Designing a minibinder against a Mut7-C RNase domain

The site we are looking at poses a problem of mixed chemistry. Its exposed aromatic rings lie among lysines and arginines, so a binder has to cover greasy surface while accommodating positive charge. The target is a Mut7-C RNase domain-containing protein from a candidate-phylum bacterium, and our sequence may represent just one domain of it. Every structure and binding outcome here is a computed prediction, and none comes from an assay.

The target sequence is: MPNRKRSPAFVADAMLGKLTRWLRLLGAKVFFSESKNDDDAIKQAVKEKAVLLTRNEALAQKAGDYAKTVLFKTNDSFEQLRIVMRKFGLKANGAQSFALCPKCGGKIKRIVKAKVESRVFPRVFEQQRLFWACGKCKQIYWKGSHFKKITKKLEAIKRNASNRKTK

Our starting minibinder, of 85 residues, is: SEEKKKLRKEAVEVWKKIEKLVKKIEAIPEEEMSEEEASIFRRAPSIKADYVEIKLSPGLTEEQIREKLKQQKEFYEEVKKVLSQ

Predicted starting complex, target first:
């Protein structure tokens, strides 16, 4: 008996970089296609049994018989995120949130503060006690003001689906 | 080597340009940064570390210096694009 819901994996084309980052912040697996060849995105979606995300109508038509596809008519990444969340039941700020690197999709894990002193600006090092690093691309993260803005935006989406207070 | 000296000189010139632009990003309060500015802000210290390594490390090969310099030039173009918005 399954104890948790899983979102599908996604393939996002090159025009959907911001959406890719949003989905990864929610813990969704996203293959970001930098290829200029539409067939590569379709092949990857078939191979990974992933949902293809695109703004390109011709690509969406071509992909339609091979893979589940979402065609966006807007270029607003937040509106795109709402559409995907609704269609696939993704939750903001859930147990899977913030486990994946928004840049590359690798797993994020704690890193000892002493190791990041030369890898962040001094004011960040002085202000922050806890740091995380992506195991794949090595990007350093912390829970500062930008992180808090992202969390608040994700809570706003969550309130459209369900009105709850959390702390 | 003569080629390494040329590459290091170029890295100094590219870094001078990066540093001027990055100082503008660094001056922004974190809460006022756009997502693009925050991305630059997170990445800039690693770019500086690469520059320092090019300048001060005698053990780098020409190829290693070329790769780091390429990454610096790409970063510079990205920062220019972000600040022009």

The binder approaches with its first two helices and the loop between them. Val22 and Glu26 of helix 1 rest on the target's Phe121, and the loop runs past target Arg123, Trp142, Ser145 and Lys149. From helix 2, Phe41 lies against target Phe121, Arg123, Val124 and Trp142. We make one replacement at a time in the current lead, beginning with this sequence.

Design 1. E30A is predicted to destabilize the complex severely. In the binder's loop, Glu30 hydrogen-bonds to target Trp142 and the backbone of Ser145, and lies against Gly144 and Ser145. With alanine, no reliable binding arrangement emerges. A methyl group can neither reach as far nor accept hydrogen bonds, which probably explains the loss.

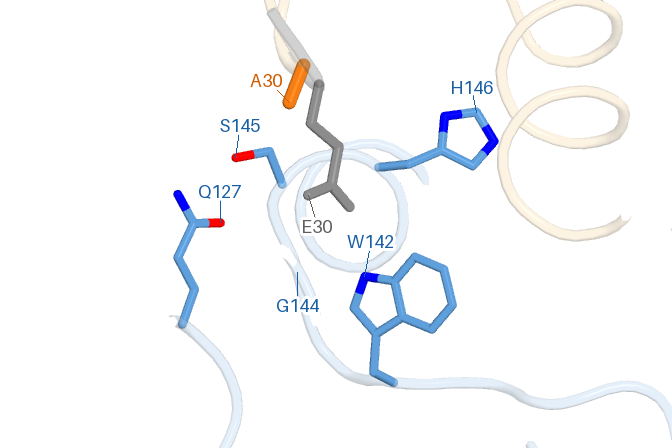
E30A overlaid on the earlier pose near target Trp142, Gly144 and Ser145, with the old side chain gray, the new one orange and target residues blue. Only one of the repeated predictions is pictured each time, with dashes for its possible hydrogen bonds; the description keeps to bonds found in a majority of the models.

Design 2. For E31D, the predicted consequence for complex formation is a gain. Loop residue Glu31 makes a backbone hydrogen bond to target Lys149. Aspartate keeps it, adds another to Ser145 and nestles against that serine. Nearby, the binder's Glu30 gains a salt bridge to target Arg123, and Glu35 trades packing on target His146 for a hydrogen bond. The shorter acid seems to seat the loop better, and this becomes the current lead.

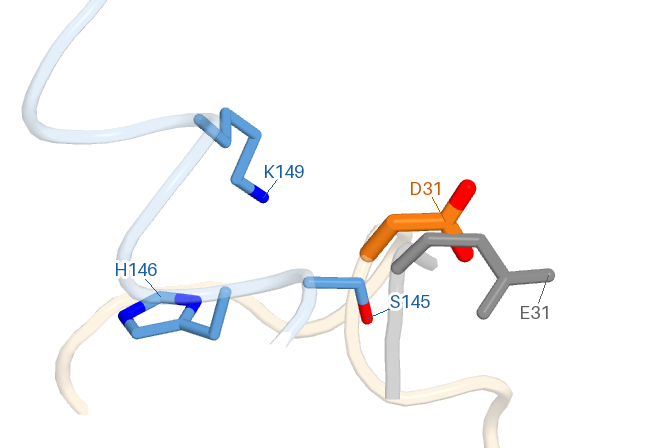
E31D beside target Ser145, His146 and Lys149.

Design 3. What happens to predicted binding with P45L is that it falls sharply. Pro45, in helix 2, sits against target Arg119, Val120 and Phe121, whereas the leucine variant has no dependable pose. Leucine is also hydrophobic, so the compact shape of proline, or its effect on the helix, may be what suits this spot.

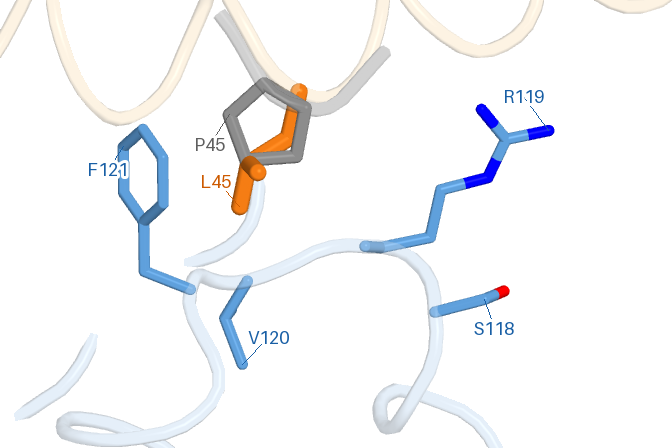
P45L overlaid on the earlier pose, facing target Arg119, Val120 and Phe121.

Design 4. We look next at E35S, and the prediction is greatly reduced binding. Glu35 of helix 2 forms a salt bridge with target Arg21 and a hydrogen bond with His146. With serine, the binder cannot be placed with confidence. Serine is polar but short and neutral, plausibly a poor substitute beside an arginine.

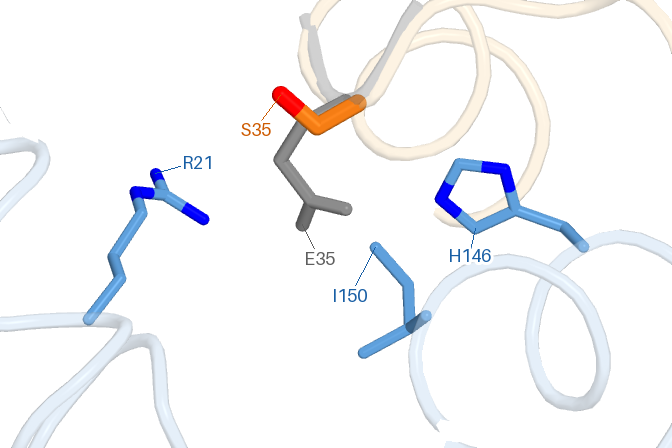
E35S overlaid on the earlier pose near target Arg21, His146 and Ile150.

Design 5. Variant E35I gives a large loss in predicted affinity. Isoleucine offers hydrocarbon where the binder's glutamate pairs with target Arg21 and His146, and again there is no trustworthy pose. Hydrophobic bulk apparently cannot stand in for the acid.

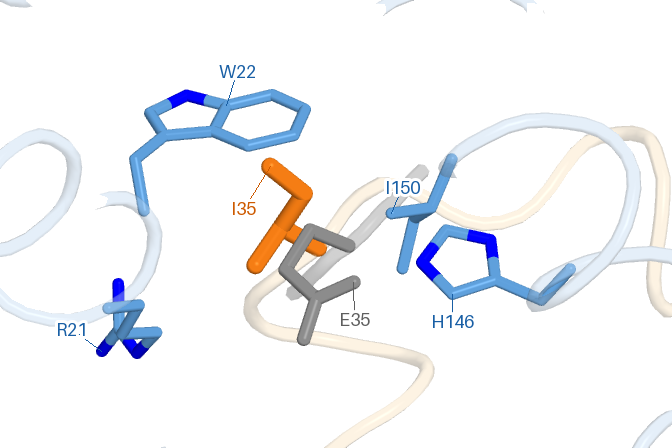
E35I among target Arg21, Trp22, His146 and Ile150.

Design 6. The modelled outcome of D31N is a much less stable complex. Asp31 holds target Ser145 and Lys149 through backbone hydrogen bonds, but asparagine keeps no lasting contact. The binder's Glu26 and Glu30 also lose their bonds to target Arg123, and Glu35 its bond to His146. Since the two side chains are nearly the same size, I infer that negative charge helps position the loop on this basic surface.

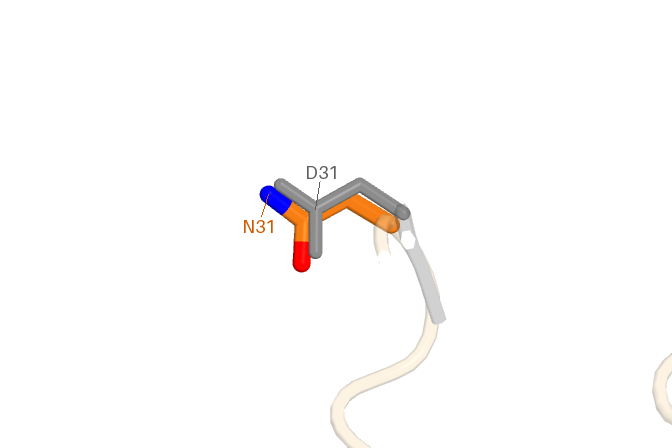
D31N, with the old binder overlaid on the new pose and no target residue near enough to draw.

Design 7. With R42V, complex formation is expected to suffer badly. Arg42, in helix 2, makes a backbone hydrogen bond to target Gln139 and packs against Tyr141 and Trp142, although its charge lies near target Arg21. Valine preserves the bond and the packing and removes that repulsion. Yet in the binder's loop, Glu30 lets go of target Arg123 and Trp142, and Asp31 loses its backbone bond to Ser145. The cost seems to arise there, for reasons the local contacts do not reveal.

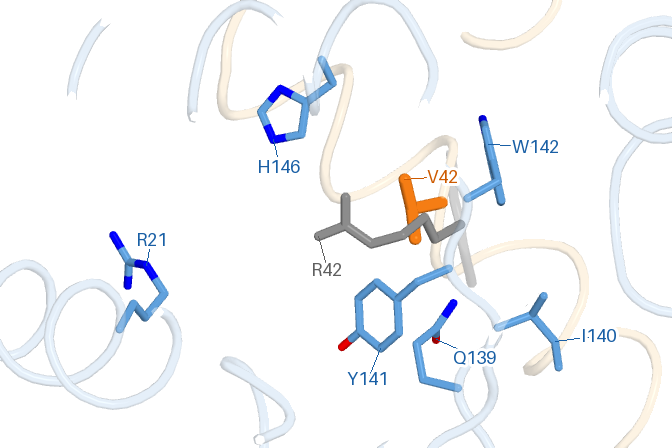
R42V beside target Arg21, Gln139, Tyr141 and Trp142.

Design 8. With E32D, predicted binding goes down. Either acid at this loop position only grazes target Lys149, so the changes lie elsewhere. The binder's Asp31 swaps its backbone bond and packing at target Ser145 for a different hydrogen bond to that serine. Glu30 loses its salt bridge to target Arg123, while Arg43 comes to rest on target Lys103. Even a peripheral side chain may influence how the loop sits.

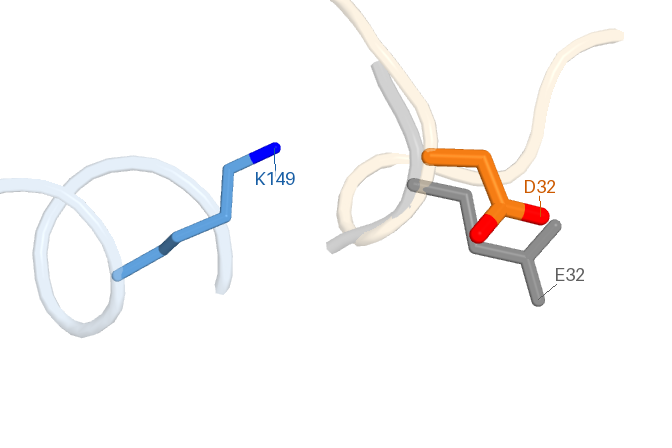
E32D near target Lys149.

Design 9. Turning to E35Y, we get a prediction of far weaker binding. Tyrosine puts a large, neutral ring in place of the binder's acid facing target Arg21 and His146, and no convincing complex forms. Small polar, branched and aromatic substitutes all fare poorly here, which suggests a preference for the carboxylate.

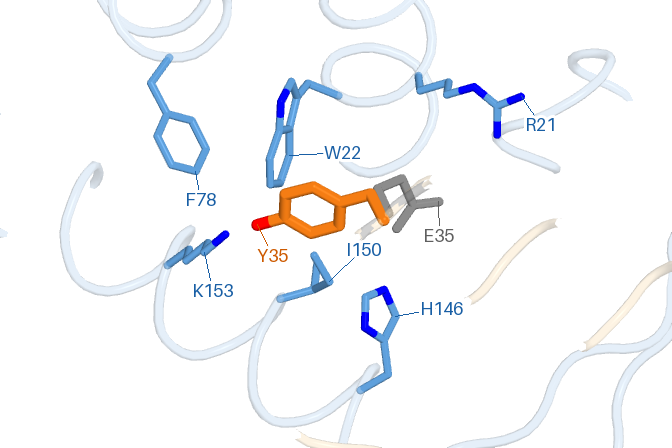
E35Y overlaid on the earlier pose near target Arg21, Trp22, His146 and Ile150.

Design 10. Variant E36Q shows a steep drop in computed affinity. Glu36, in helix 2, forms a salt bridge with target Lys18, and the glutamine variant finds no reliable pose. The amide preserves length and the ability to hydrogen-bond, so the missing charge is the likely cause.

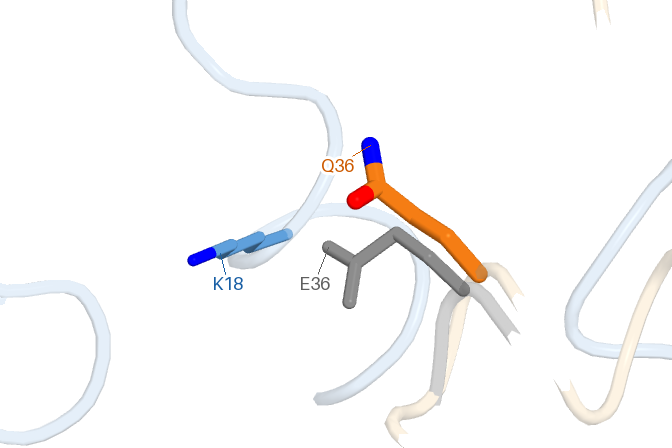
E36Q beside target Lys18.

Design 11. P58G destabilizes the predicted complex. Pro58 lies in a later binder loop and has no persistent contact with the target. With glycine the binder adopts a different pose, in which this residue brushes target Asp39. Added backbone flexibility could be responsible, but the contacts do not settle it.

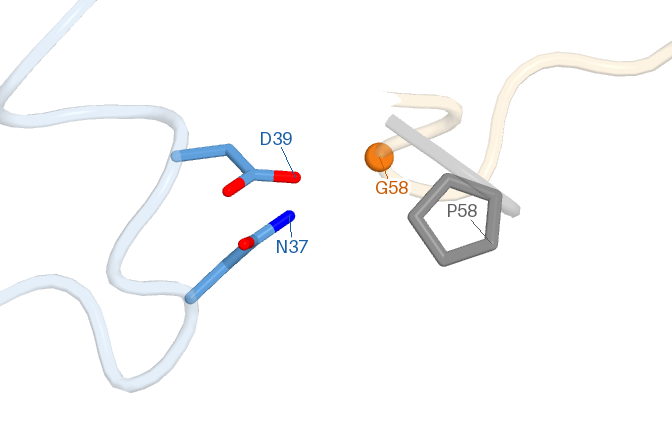
P58G near target Asn37 and Asp39, with the old binder overlaid on the new pose.

Design 12. For R42K, the expected effect on complex formation is a heavy loss. Lysine retains the charge of the binder's arginine, which lies against target Tyr141 and Trp142, yet it yields no credible pose. Neither valine nor lysine substitutes, so perhaps arginine's reach and flat guanidinium group suit these aromatic neighbours.

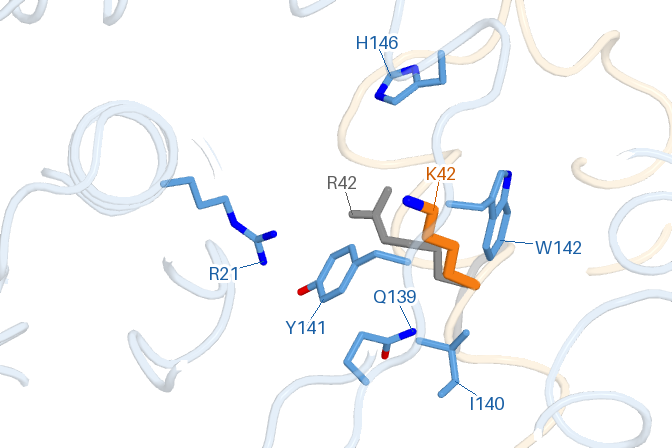
R42K overlaid on the earlier pose near target Gln139, Tyr141 and Trp142.

Design 13. Under M33P, modelled binding falls a long way. Met33, in the binder's loop, makes a backbone hydrogen bond to target Lys149, while the proline variant cannot be docked with any certainty. Proline lacks an amide hydrogen and restricts the backbone, and either property could disturb this stretch.

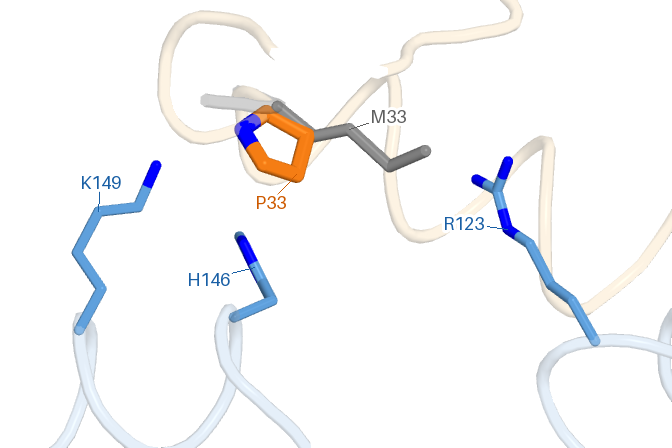
M33P overlaid on the earlier pose near target Arg123, His146 and Lys149.

Design 14. Now consider E30D, where the prediction is reduced binding. The binder's Glu30 reaches both target Arg123 and Trp142. Aspartate keeps the salt bridge to the arginine but loses the hydrogen bond to the tryptophan, and neighbouring Asp31 slips off target Ser145. The penalty is milder than with alanine, suggesting that the acid helps but needs glutamate's length.

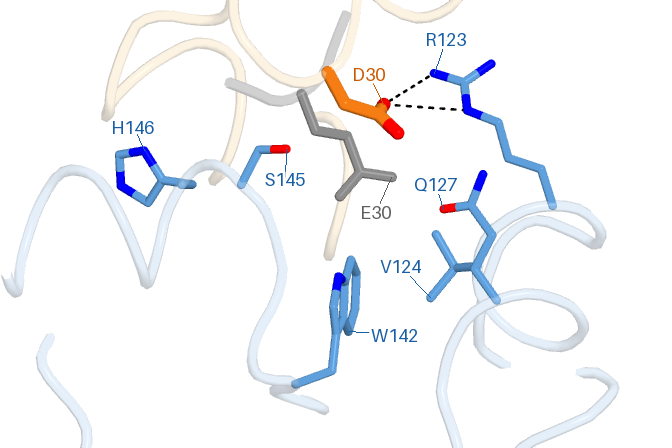
E30D among target Arg123, Trp142 and Ser145.

Design 15. Variant E26N brings a large gain in predicted affinity. Glu26, in helix 1, rests on target Phe121 and makes a backbone hydrogen bond to Arg123. Asparagine keeps both and adds a side-chain hydrogen bond to that arginine. The binder's Glu30 meanwhile gives up its salt bridge to Arg123 and packs against target Trp142. A well-placed neutral amide apparently serves better here than a longer acid. This becomes the current lead, carrying E31D with it.

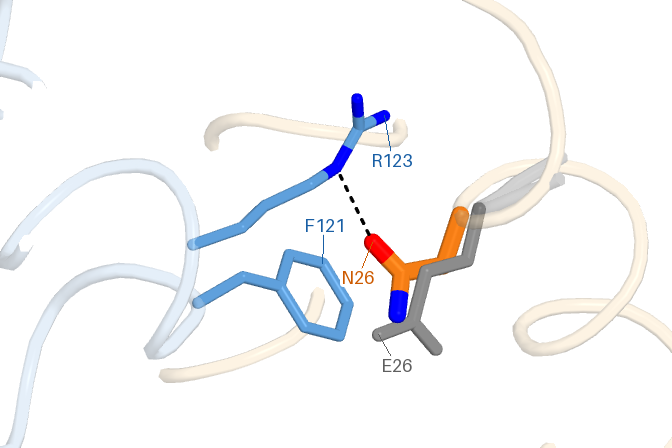
E26N beside target Phe121 and Arg123.

Design 16. E35I, now made in the Asn26 lead, is predicted to destabilize the complex strongly. Here the binder's Glu35 only skims target Arg21, His146 and Ile150, and isoleucine holds no stable contact. Glu30 also loses its packing on target Trp142, and Asp31 its packing on Ser145. A specific salt bridge therefore cannot be the whole story at position 35, where the acid may also contribute longer-range attraction or help orient the loop.

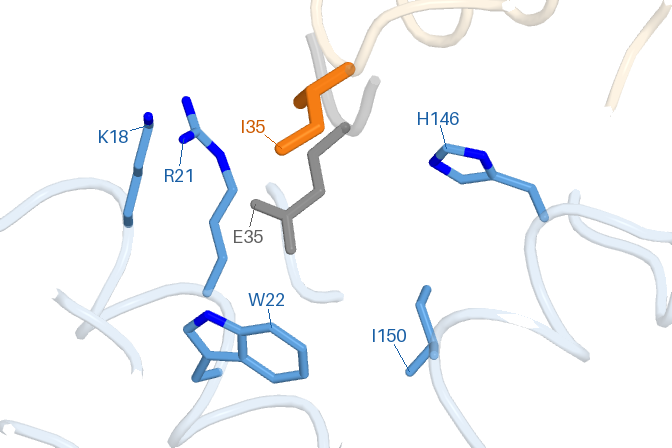
E35I near target Lys18, Arg21, His146 and Ile150.

The best design overall is design 15, E31D+E26N, with a confidently modelled interface and far better predicted binding than the start.

Its sequence is: SEEKKKLRKEAVEVWKKIEKLVKKINAIPEDEMSEEEASIFRRAPSIKADYVEIKLSPGLTEEQIREKLKQQKEFYEEVKKVLSQ

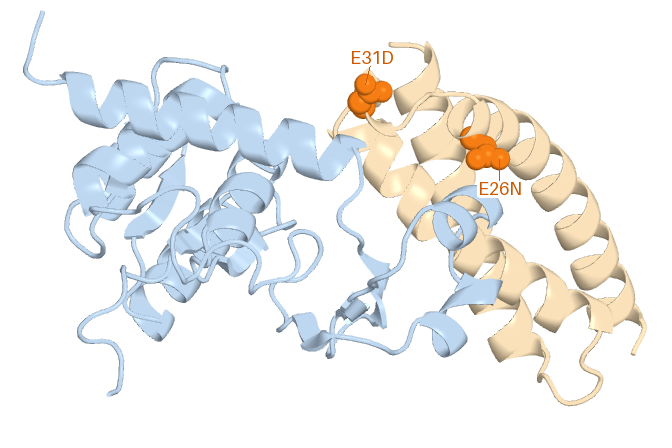
The final complex, with the target pale blue, the binder pale orange and the side chains changed by E31D+E26N as orange spheres.

So what does this target want? The predictions favor a compact nonpolar face over its Phe121, supplied by the binder's Val22, Phe41, Ala44 and Pro45, although only the proline is tested here. They favor arginine at binder position 42, against target Tyr141 and Trp142, and asparagine at 26, hydrogen-bonded to target Arg123.

Around that core, they favor acids of particular lengths. Binder position 30 prefers glutamate, which reaches target Trp142, and 31 prefers aspartate, beside Ser145 and Lys149. Position 36 prefers glutamate to pair with target Lys18, and positions 32 and 35 do best with glutamate despite their light contacts. The changes to avoid are neutralizing 30, 31, 35 or 36, shortening 30 or 32, putting proline at 33, and exchanging Pro45 for leucine or Pro58 for glycine. On this basic surface, the predictions reward negative charge where it is well placed, together with a loop that keeps its backbone hydrogen bonds to the target.